The target is a plasmid pRiA4b Orf3-like domain-containing protein from Desulfuromonadia: MPPKMVYQLKISLFDIQPLIWRRILIPTSATFWDLHSAIQDAFQWNHSHLHQFYYDDKIAKKPLTFGIPSEDDEMNDMEVLPGWKHKISKYLNLEEPNMKYVYDFGDDWIHLIQLENILPAEKGVKYPVCLTGKRNSPPDDCGGRWGYSELLEVLADPEHDEYEDTKAWVESIKEGPFDPEHFDHKEIRFEDAKLRFKECFE

The starting binder is a 72-residue minibinder: NIKRKIKRIKFLYLDLKAFIPSYEKRFEKLIEKAKKADKKDFEEIKKKFRRLVKRYRRKLDNYLEKMIEILQ

This is the structural model for those sequences.
Amino acid sequence: MPPKMVYQLKISLFDIQPLIWRRILIPTSATFWDLHSAIQDAFQWNHSHLHQFYYDDKIAKKPLTFGIPSEDDEMNDMEVLPGWKHKISKYLNLEEPNMKYVYDFGDDWIHLIQLENILPAEKGVKYPVCLTGKRNSPPDDCGGRWGYSELLEVLADPEHDEYEDTKAWVESIKEGPFDPEHFDHKEIRFEDAKLRFKECFE
Amino acid sequence: NIKRKIKRIKFLYLDLKAFIPSYEKRFEKLIEKAKKADKKDFEEIKKKFRRLVKRYRRKLDNYLEKMIEILQ
């Protein structure tokens, strides 16, 4: 039997410098729902907003969107494909390695996804795994990239009028001290995407 | 075109609705802490409630500003 394969993906937040990113391995059999679930865990977010993946099909010259279709029939003519019914391997390959993922349409967390490699799965390893990354993720619901920039300016100035309130809020979200530069891939935990699906949709 | 603008606004509203339960869970956690608090801890809990409400208002404003922008 041919070996199972994994995608090596680099996932980075758009328009934040220095770059905040994660490198993960995920099975090539993964759906877009599986990938959404993995990205949420890699950035330690709570999957409490809608999301969409965008792929520009250059052959059909048609943009494709994967996510959670609306139950409203009039909304569904926008052609949001159910992410749990589509494998990422049908669209991502080394010749077309890029797509976008947006989470939280109030904060507009845009992620750039880049397929870097396709590797054989290691026996006895449970996927997804996080290989490495840089910088702590922004706190969920902090106001997007601009809200995060303001938050960091406040936290850099202990004399700021909002310093104590901002620090306390971030620590409540992170459930502990917050260091914007801290990242350790061994702290990343991946929840079972099937269980997450059942909890969301039953 | 107006039909597409309305669908974008409805989509933003649906995303806001998806967010509300996560805010409620954080609010419920603060209520549970308040039930266990003594009098000296209560002032700190009041500050946490004010902070949570302030962040929720900012989040709501972001959605509403986007909806208004779409209508232009």

The site on the target is acidic and built largely from loops. H49, L50 and F105 offer a packing surface, flanked by a loop bearing M75 and D77, the carboxylates of D104, D107 and D141, and a helical stretch carrying E162, D165 and W169. The binder meets it with two helices. Every structure here is computed, and every verdict on binding rests on a prediction about the interface, with nothing measured.

The first step is K7Q/R55E. K7, on the binder's first helix, forms a salt bridge with target D77, and R55, on the second, lies against target W169. With these substitutions, the predicted hold on the target loosens sharply. No reliable bound arrangement emerges. Removing positive charges and adding a negative one probably suits the acidic surface poorly, and the starting design remains the running best.

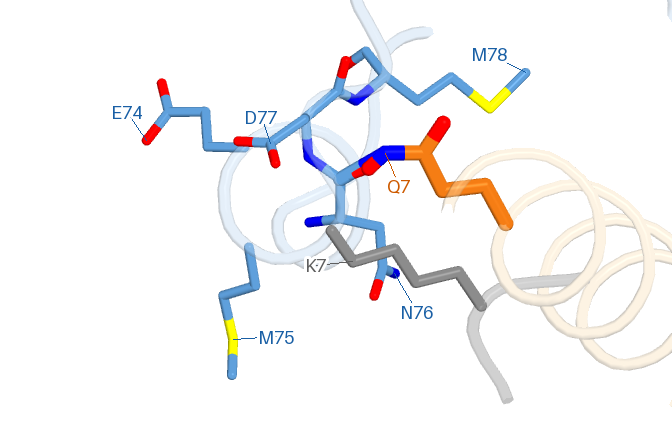
K7Q near target M75 and D77, with the old side chain gray, the new one orange and target residues blue. Throughout, dashed lines are the polar contacts of just the one model drawn; only those that persist from model to model count as bonds in the text.

In K7R/A18L/N62V, the partner of target D77 changes along with A18, which grazes target S48 and H49, and N62, which grazes target G106, D107 and G143. The result is likely a better binder than the running best, and is carried forward. R7 keeps the salt bridge and also reaches target M75, L18 settles against target H49 and L50, and V62 rests on target G106. The added packing may outweigh a hydrogen bond lost between binder Y63 and target D104, though no substitution can be credited alone.

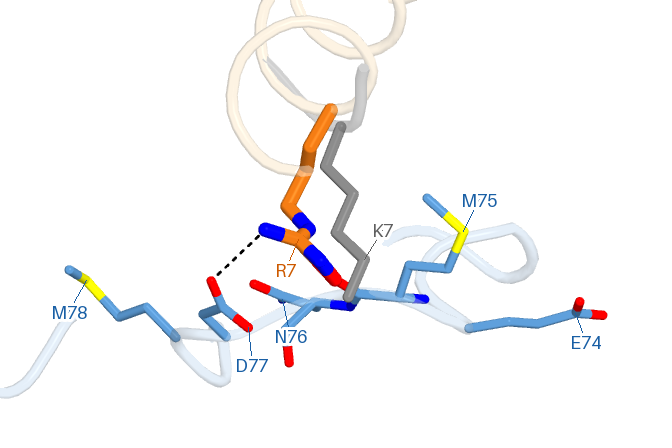
K7R beside the target loop from E74 to M78.

S22E/R51I/Y63L alters S22, which brushes target S48; R51, which pairs with target D165 and touches A168; and Y63, which hydrogen-bonds to target H49 and lies on G106. Predicted binding is far down against the running best. The binder cannot be placed with confidence, perhaps because aliphatic side chains can supply neither the salt bridge nor the hydrogen bond.

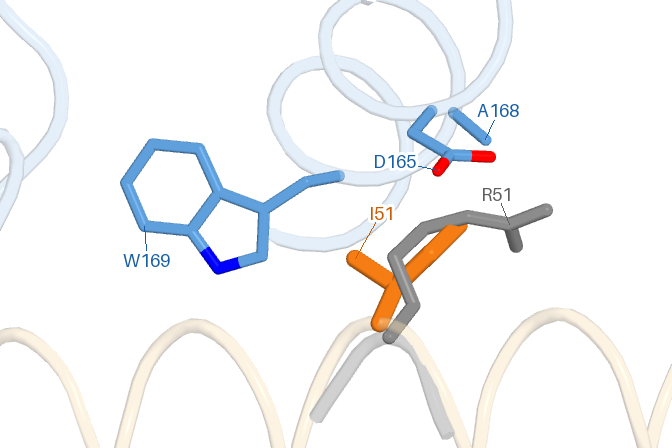
R51I with target D165, A168 and W169.

R4Q/K54E/K59S replaces three basic residues. R4 has no steady partner, K54 pairs with target E162, and K59 sits among target D104, D107 and D141. In terms of modelled binding, this is a long way backward from the running best. The new contacts are uncertain, but serine would leave the carboxylate cluster without its countercharge, and E54 would face a like charge.

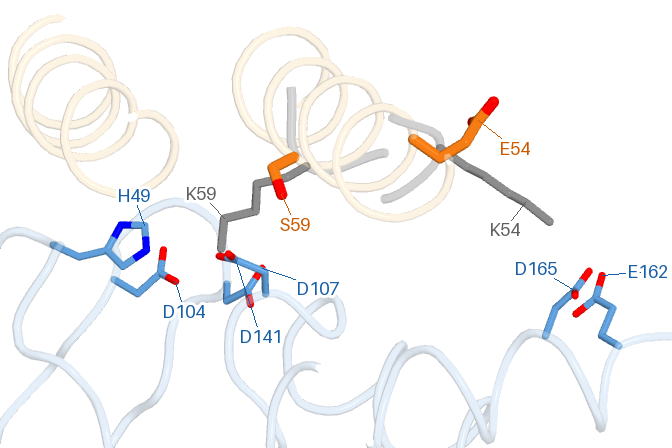
K59S and K54E with target D104, D107, D141 and E162.

R7I/F11W/Y63L changes R7, at target M75 and D77; F11, nestled against target L50, Q52 and F105; and again Y63, the partner of target H49. With these substitutions, the computed hold slackens greatly. No dependable complex is found. Tryptophan may be too bulky for the space, but the loss of polar contacts at binder positions 7 and 63 could equally be responsible.

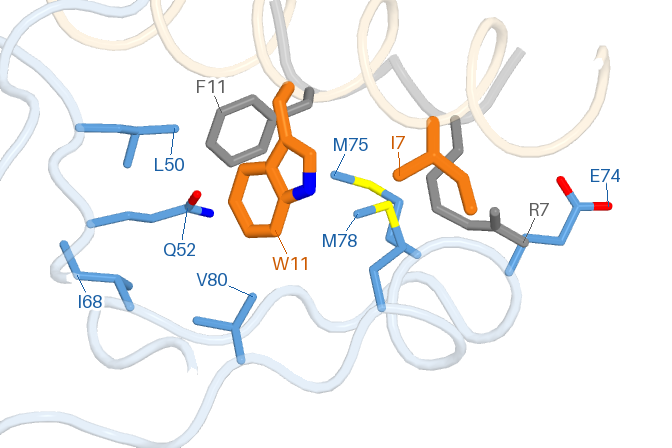
F11W and R7I with target L50, Q52, M75 and M78.

K39G/I68E changes two residues of the binder's second helix, neither in steady contact with the target. The variant is likely a better binder than the running best, and takes its place. The new residues do not engage the target either, but contacts shift elsewhere. R7 trades its salt bridge to target D77 for packing against M78, F11 moves from target L50 to V80, D15 draws against target D104, and F19 loses a backbone hydrogen bond to target S48. These shifts do not explain the gain.

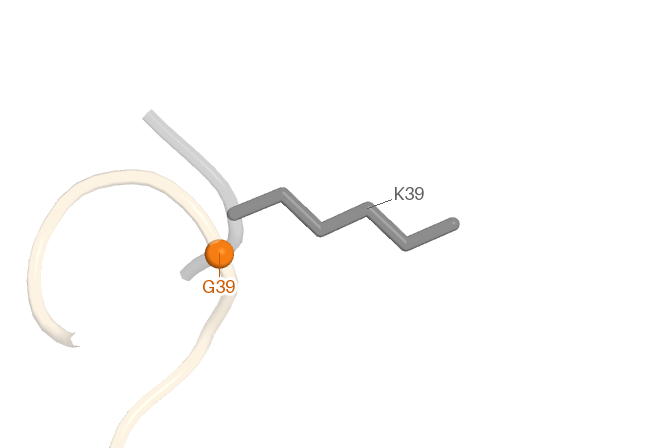
K39G, with no target residue near enough to draw.

L18A/Y63I shortens the leucine that covers target H49 and L50 and replaces the tyrosine at target H49 and G106. Expected binding falls far below that of the running best. The model settles on no clear placement. Since the starting design docks with A18, suspicion leans toward the lost tyrosine, although this step does not separate the two.

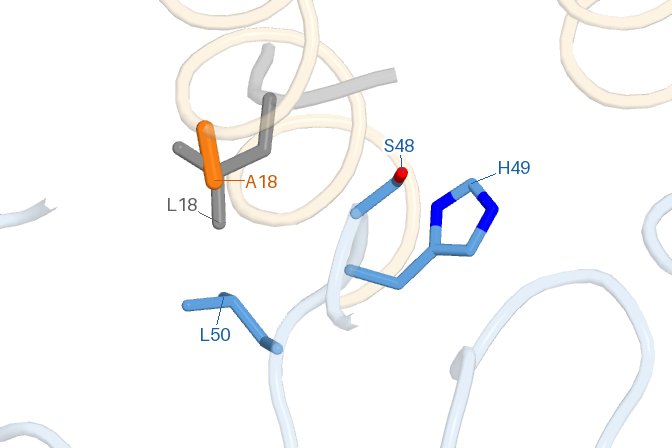
L18A beside target S48, H49 and L50.

K10R/R26K/V62N involves K10, lying on target M75; R26, paired with target D141; and V62, resting on target G106. For predicted binding, it is a large setback from the running best. No trustworthy contacts are available. Both positive charges survive and N62 merely restores a starting residue, so side-chain shape may matter, but the cause is unclear.

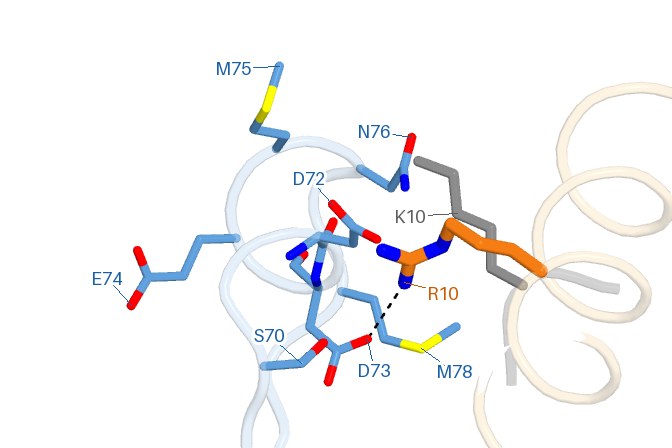
K10R near target S70, D72 and M75.

In K3N/K54V/K59L, K3 only skims target D77, whereas K54 forms salt bridges with target E162 and D165, and K59 with target D104, D107 and D141. With these lysines gone, the modelled hold loosens severely. The binder finds no well-defined seat. As in the earlier change at positions 54 and 59, lost charge pairing is a plausible cause, this time without any added acid.

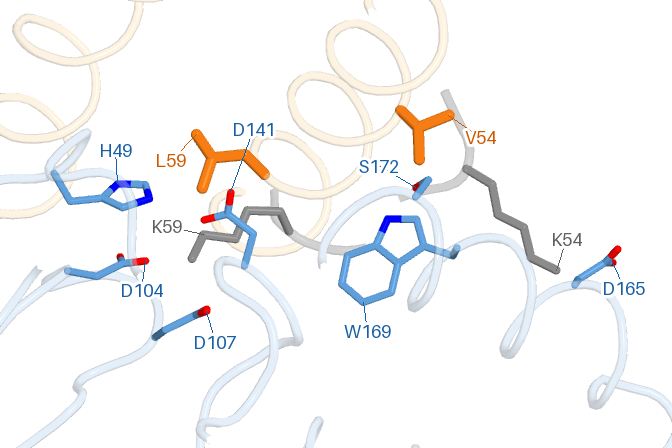
K59L and K54V with target D104, D107, D141 and D165.

L18F/R55V enlarges the residue on target H49 and L50 and shortens the one on target W169. This is likely a poorer binder than the running best. F18 spreads to target S48, I68 and C200, and V55 still touches W169, but binder F19 leaves target D141 and binder R51 loses its salt bridge to target D165. Valine may preserve some packing while lacking the reach and charge that suit arginine to an aromatic ring in acidic surroundings.

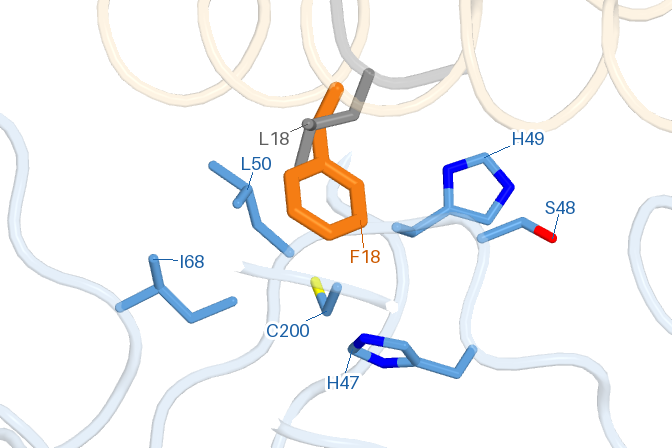
L18F with target S48, H49, L50, I68 and C200.

K10M/D15N changes the lysine on target M75 and a closely surrounded aspartate, which hydrogen-bonds to target H49 and to the backbone of L50 and F105. Computed binding is steeply down from the running best. No credible docking results. Neutralizing D15 should ease repulsion from nearby target D104, but asparagine turns an accepting oxygen into a donor group, which may disrupt the hydrogen bonds. The loss of K10 may contribute too.

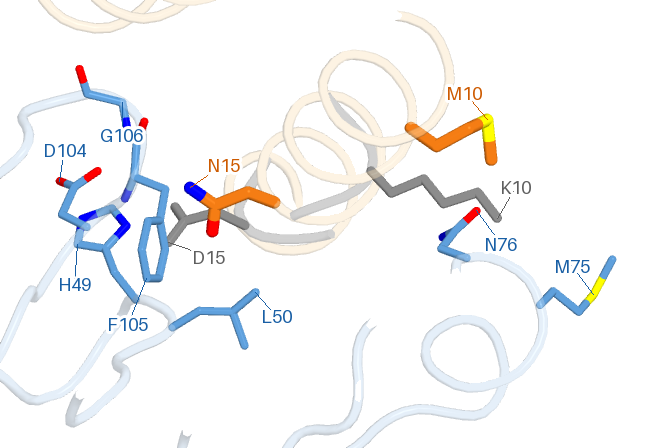
D15N and K10M with target H49, L50, M75, D104 and F105.

F19L/K54F removes a ring lying against target H49 and D141 and a lysine paired with target E162 and D165. In terms of predicted binding, it is a retreat from the running best. L19 only grazes H49, and F54 hardly reaches E162. Leucine seems too short to stand in for the ring, and phenylalanine cannot form salt bridges.

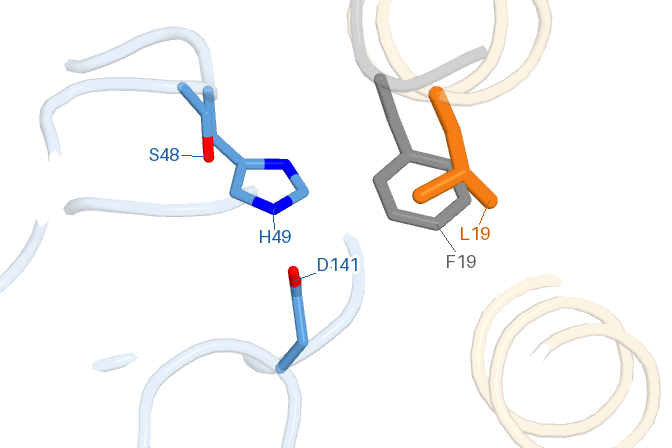
F19L with target S48, H49 and D141.

K10W/L18R/R26Y changes K10 at target M75, L18 at target H49 and L50, and R26 at target D141. With these substitutions, the expected hold is essentially unchanged, and the running best stays. W10 keeps M75 and hydrogen-bonds to target S70, R18 lies along target S48, H49 and L50, and Y26 meets target I173. Binder R7 regains its salt bridge to target D77, while binder D15 loses its hydrogen bond to target F105. Gains and losses may cancel, with the hydrocarbon stem of R18 serving in place of leucine.

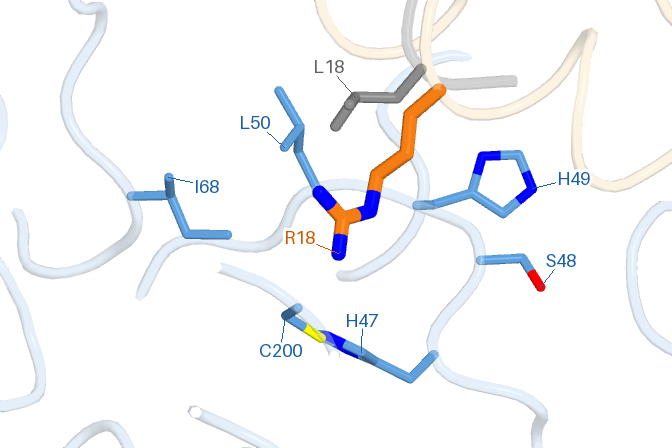
L18R with target S48, H49 and L50.

K59V/Y63L replaces the lysine among target D104, D107 and D141 and, one helical turn along, the tyrosine bonded to target H49. The variant is likely a far poorer binder than the running best. Its position on the target is unresolved. Nonpolar side chains presumably cannot satisfy this polar patch, in keeping with the earlier steps that alter either position.

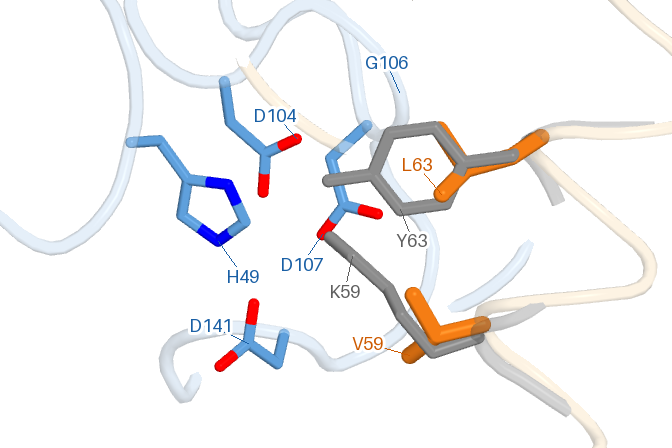
K59V and Y63L laid onto the earlier design's pose, with target H49, D104, D107 and D141.

L12E/R55K alters L12, in slight contact with target F105 and G106, and R55, on target W169. Modelled binding is down by a wide margin against the running best. No firm bound structure appears. E12 may bring an unwelcome charge toward the target's acidic loop, or lysine may be a poor substitute for the flat guanidinium group against tryptophan.

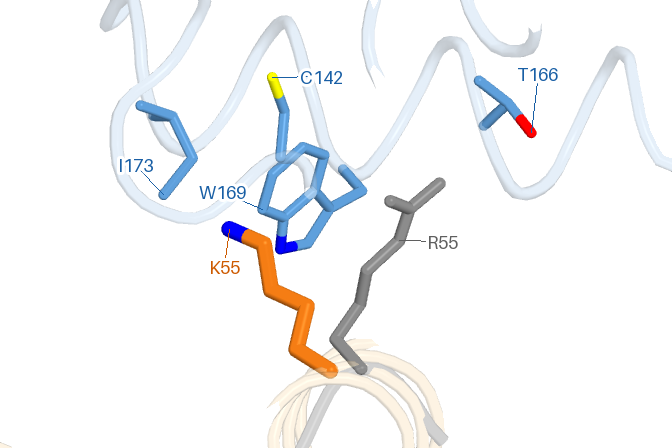
R55K laid onto the earlier design's pose, with target T166, W169 and I173.

R7L/L14F/R58H changes R7, which lies on target M78 and bonds to its backbone; L14, which skims target L50, S70 and M75; and R58, paired with target E162. In predicted binding, it loses ground to the running best. F14 finds target S70, but L7 has no steady contact, H58 merely brushes target C142 and G143, and binder F11 leaves target F105. The new packing apparently fails to repay these losses.

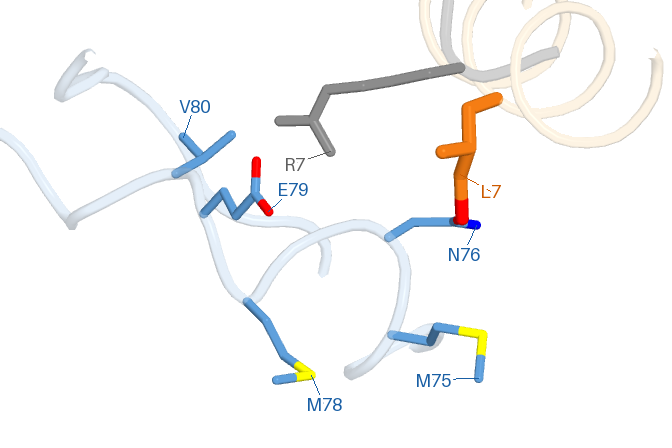
R7L with target M75, M78 and V80.

R7N/L18F changes the arginine at target M78 and the leucine at target H49 and L50. With this pair, the computed hold is about the same, and the variant is not carried forward. N7 still touches M78 without the backbone hydrogen bond, and F18 again extends to target S48, I68 and C200. Phenylalanine thus seems tolerated, which suggests that R55V is the costlier half of L18F/R55V.

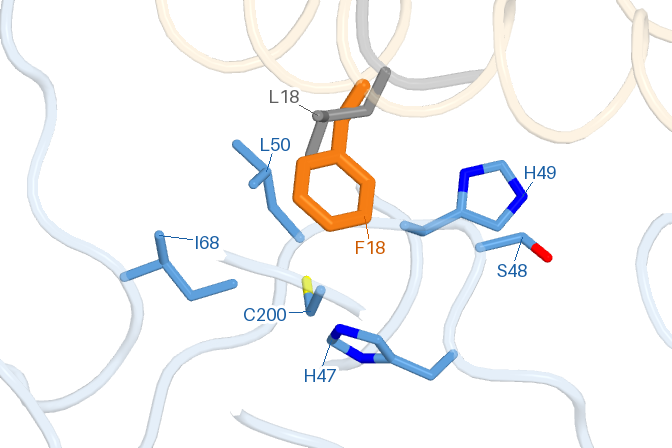
L18F among target H49, L50, I68 and C200.

The overall best carries K7R/A18L/N62V and K39G/I68E, and is predicted to bind far better than the start, with a confidently modelled interface: NIKRKIRRIKFLYLDLKLFIPSYEKRFEKLIEKAKKADGKDFEEIKKKFRRLVKRYRRKLDVYLEKMEEILQ

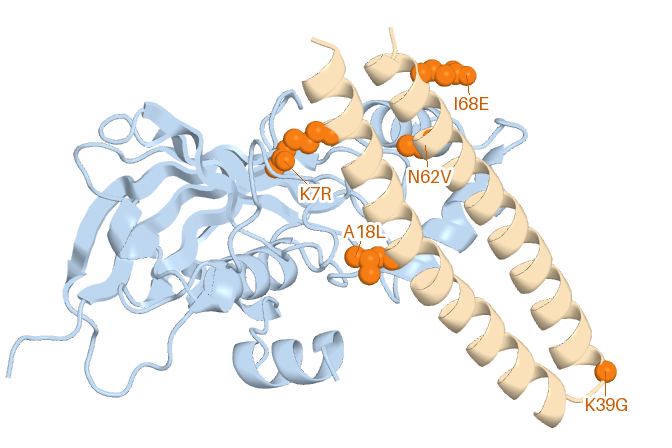
The whole final complex, with the target pale blue, the binder pale orange and side chains that differ from the start as orange spheres.

The predictions favor a binder whose first helix covers target H49, L50 and F105, with phenylalanines at 11 and 19 around a hydrogen-bonding aspartate at 15. Position 18 appears to want a side chain long enough to pack, and leucine, phenylalanine and arginine all serve. Position 7 also allows variety, with arginine or asparagine keeping contact with target M78.

On the second helix, they favor basic residues facing the target's acids: K59 at D104, D107 and D141; R51, K54 and R58 at E162 and D165; and K66 at D108. They also favor arginine at 55 against target W169, valine at 62 on target G106, and tyrosine at 63 bonded to target H49. Because every step changes several residues, these individual roles remain inferences. What the predictions most consistently disfavor is trading the second helix's charged or hydrogen-bonding contact residues for nonpolar or acidic ones.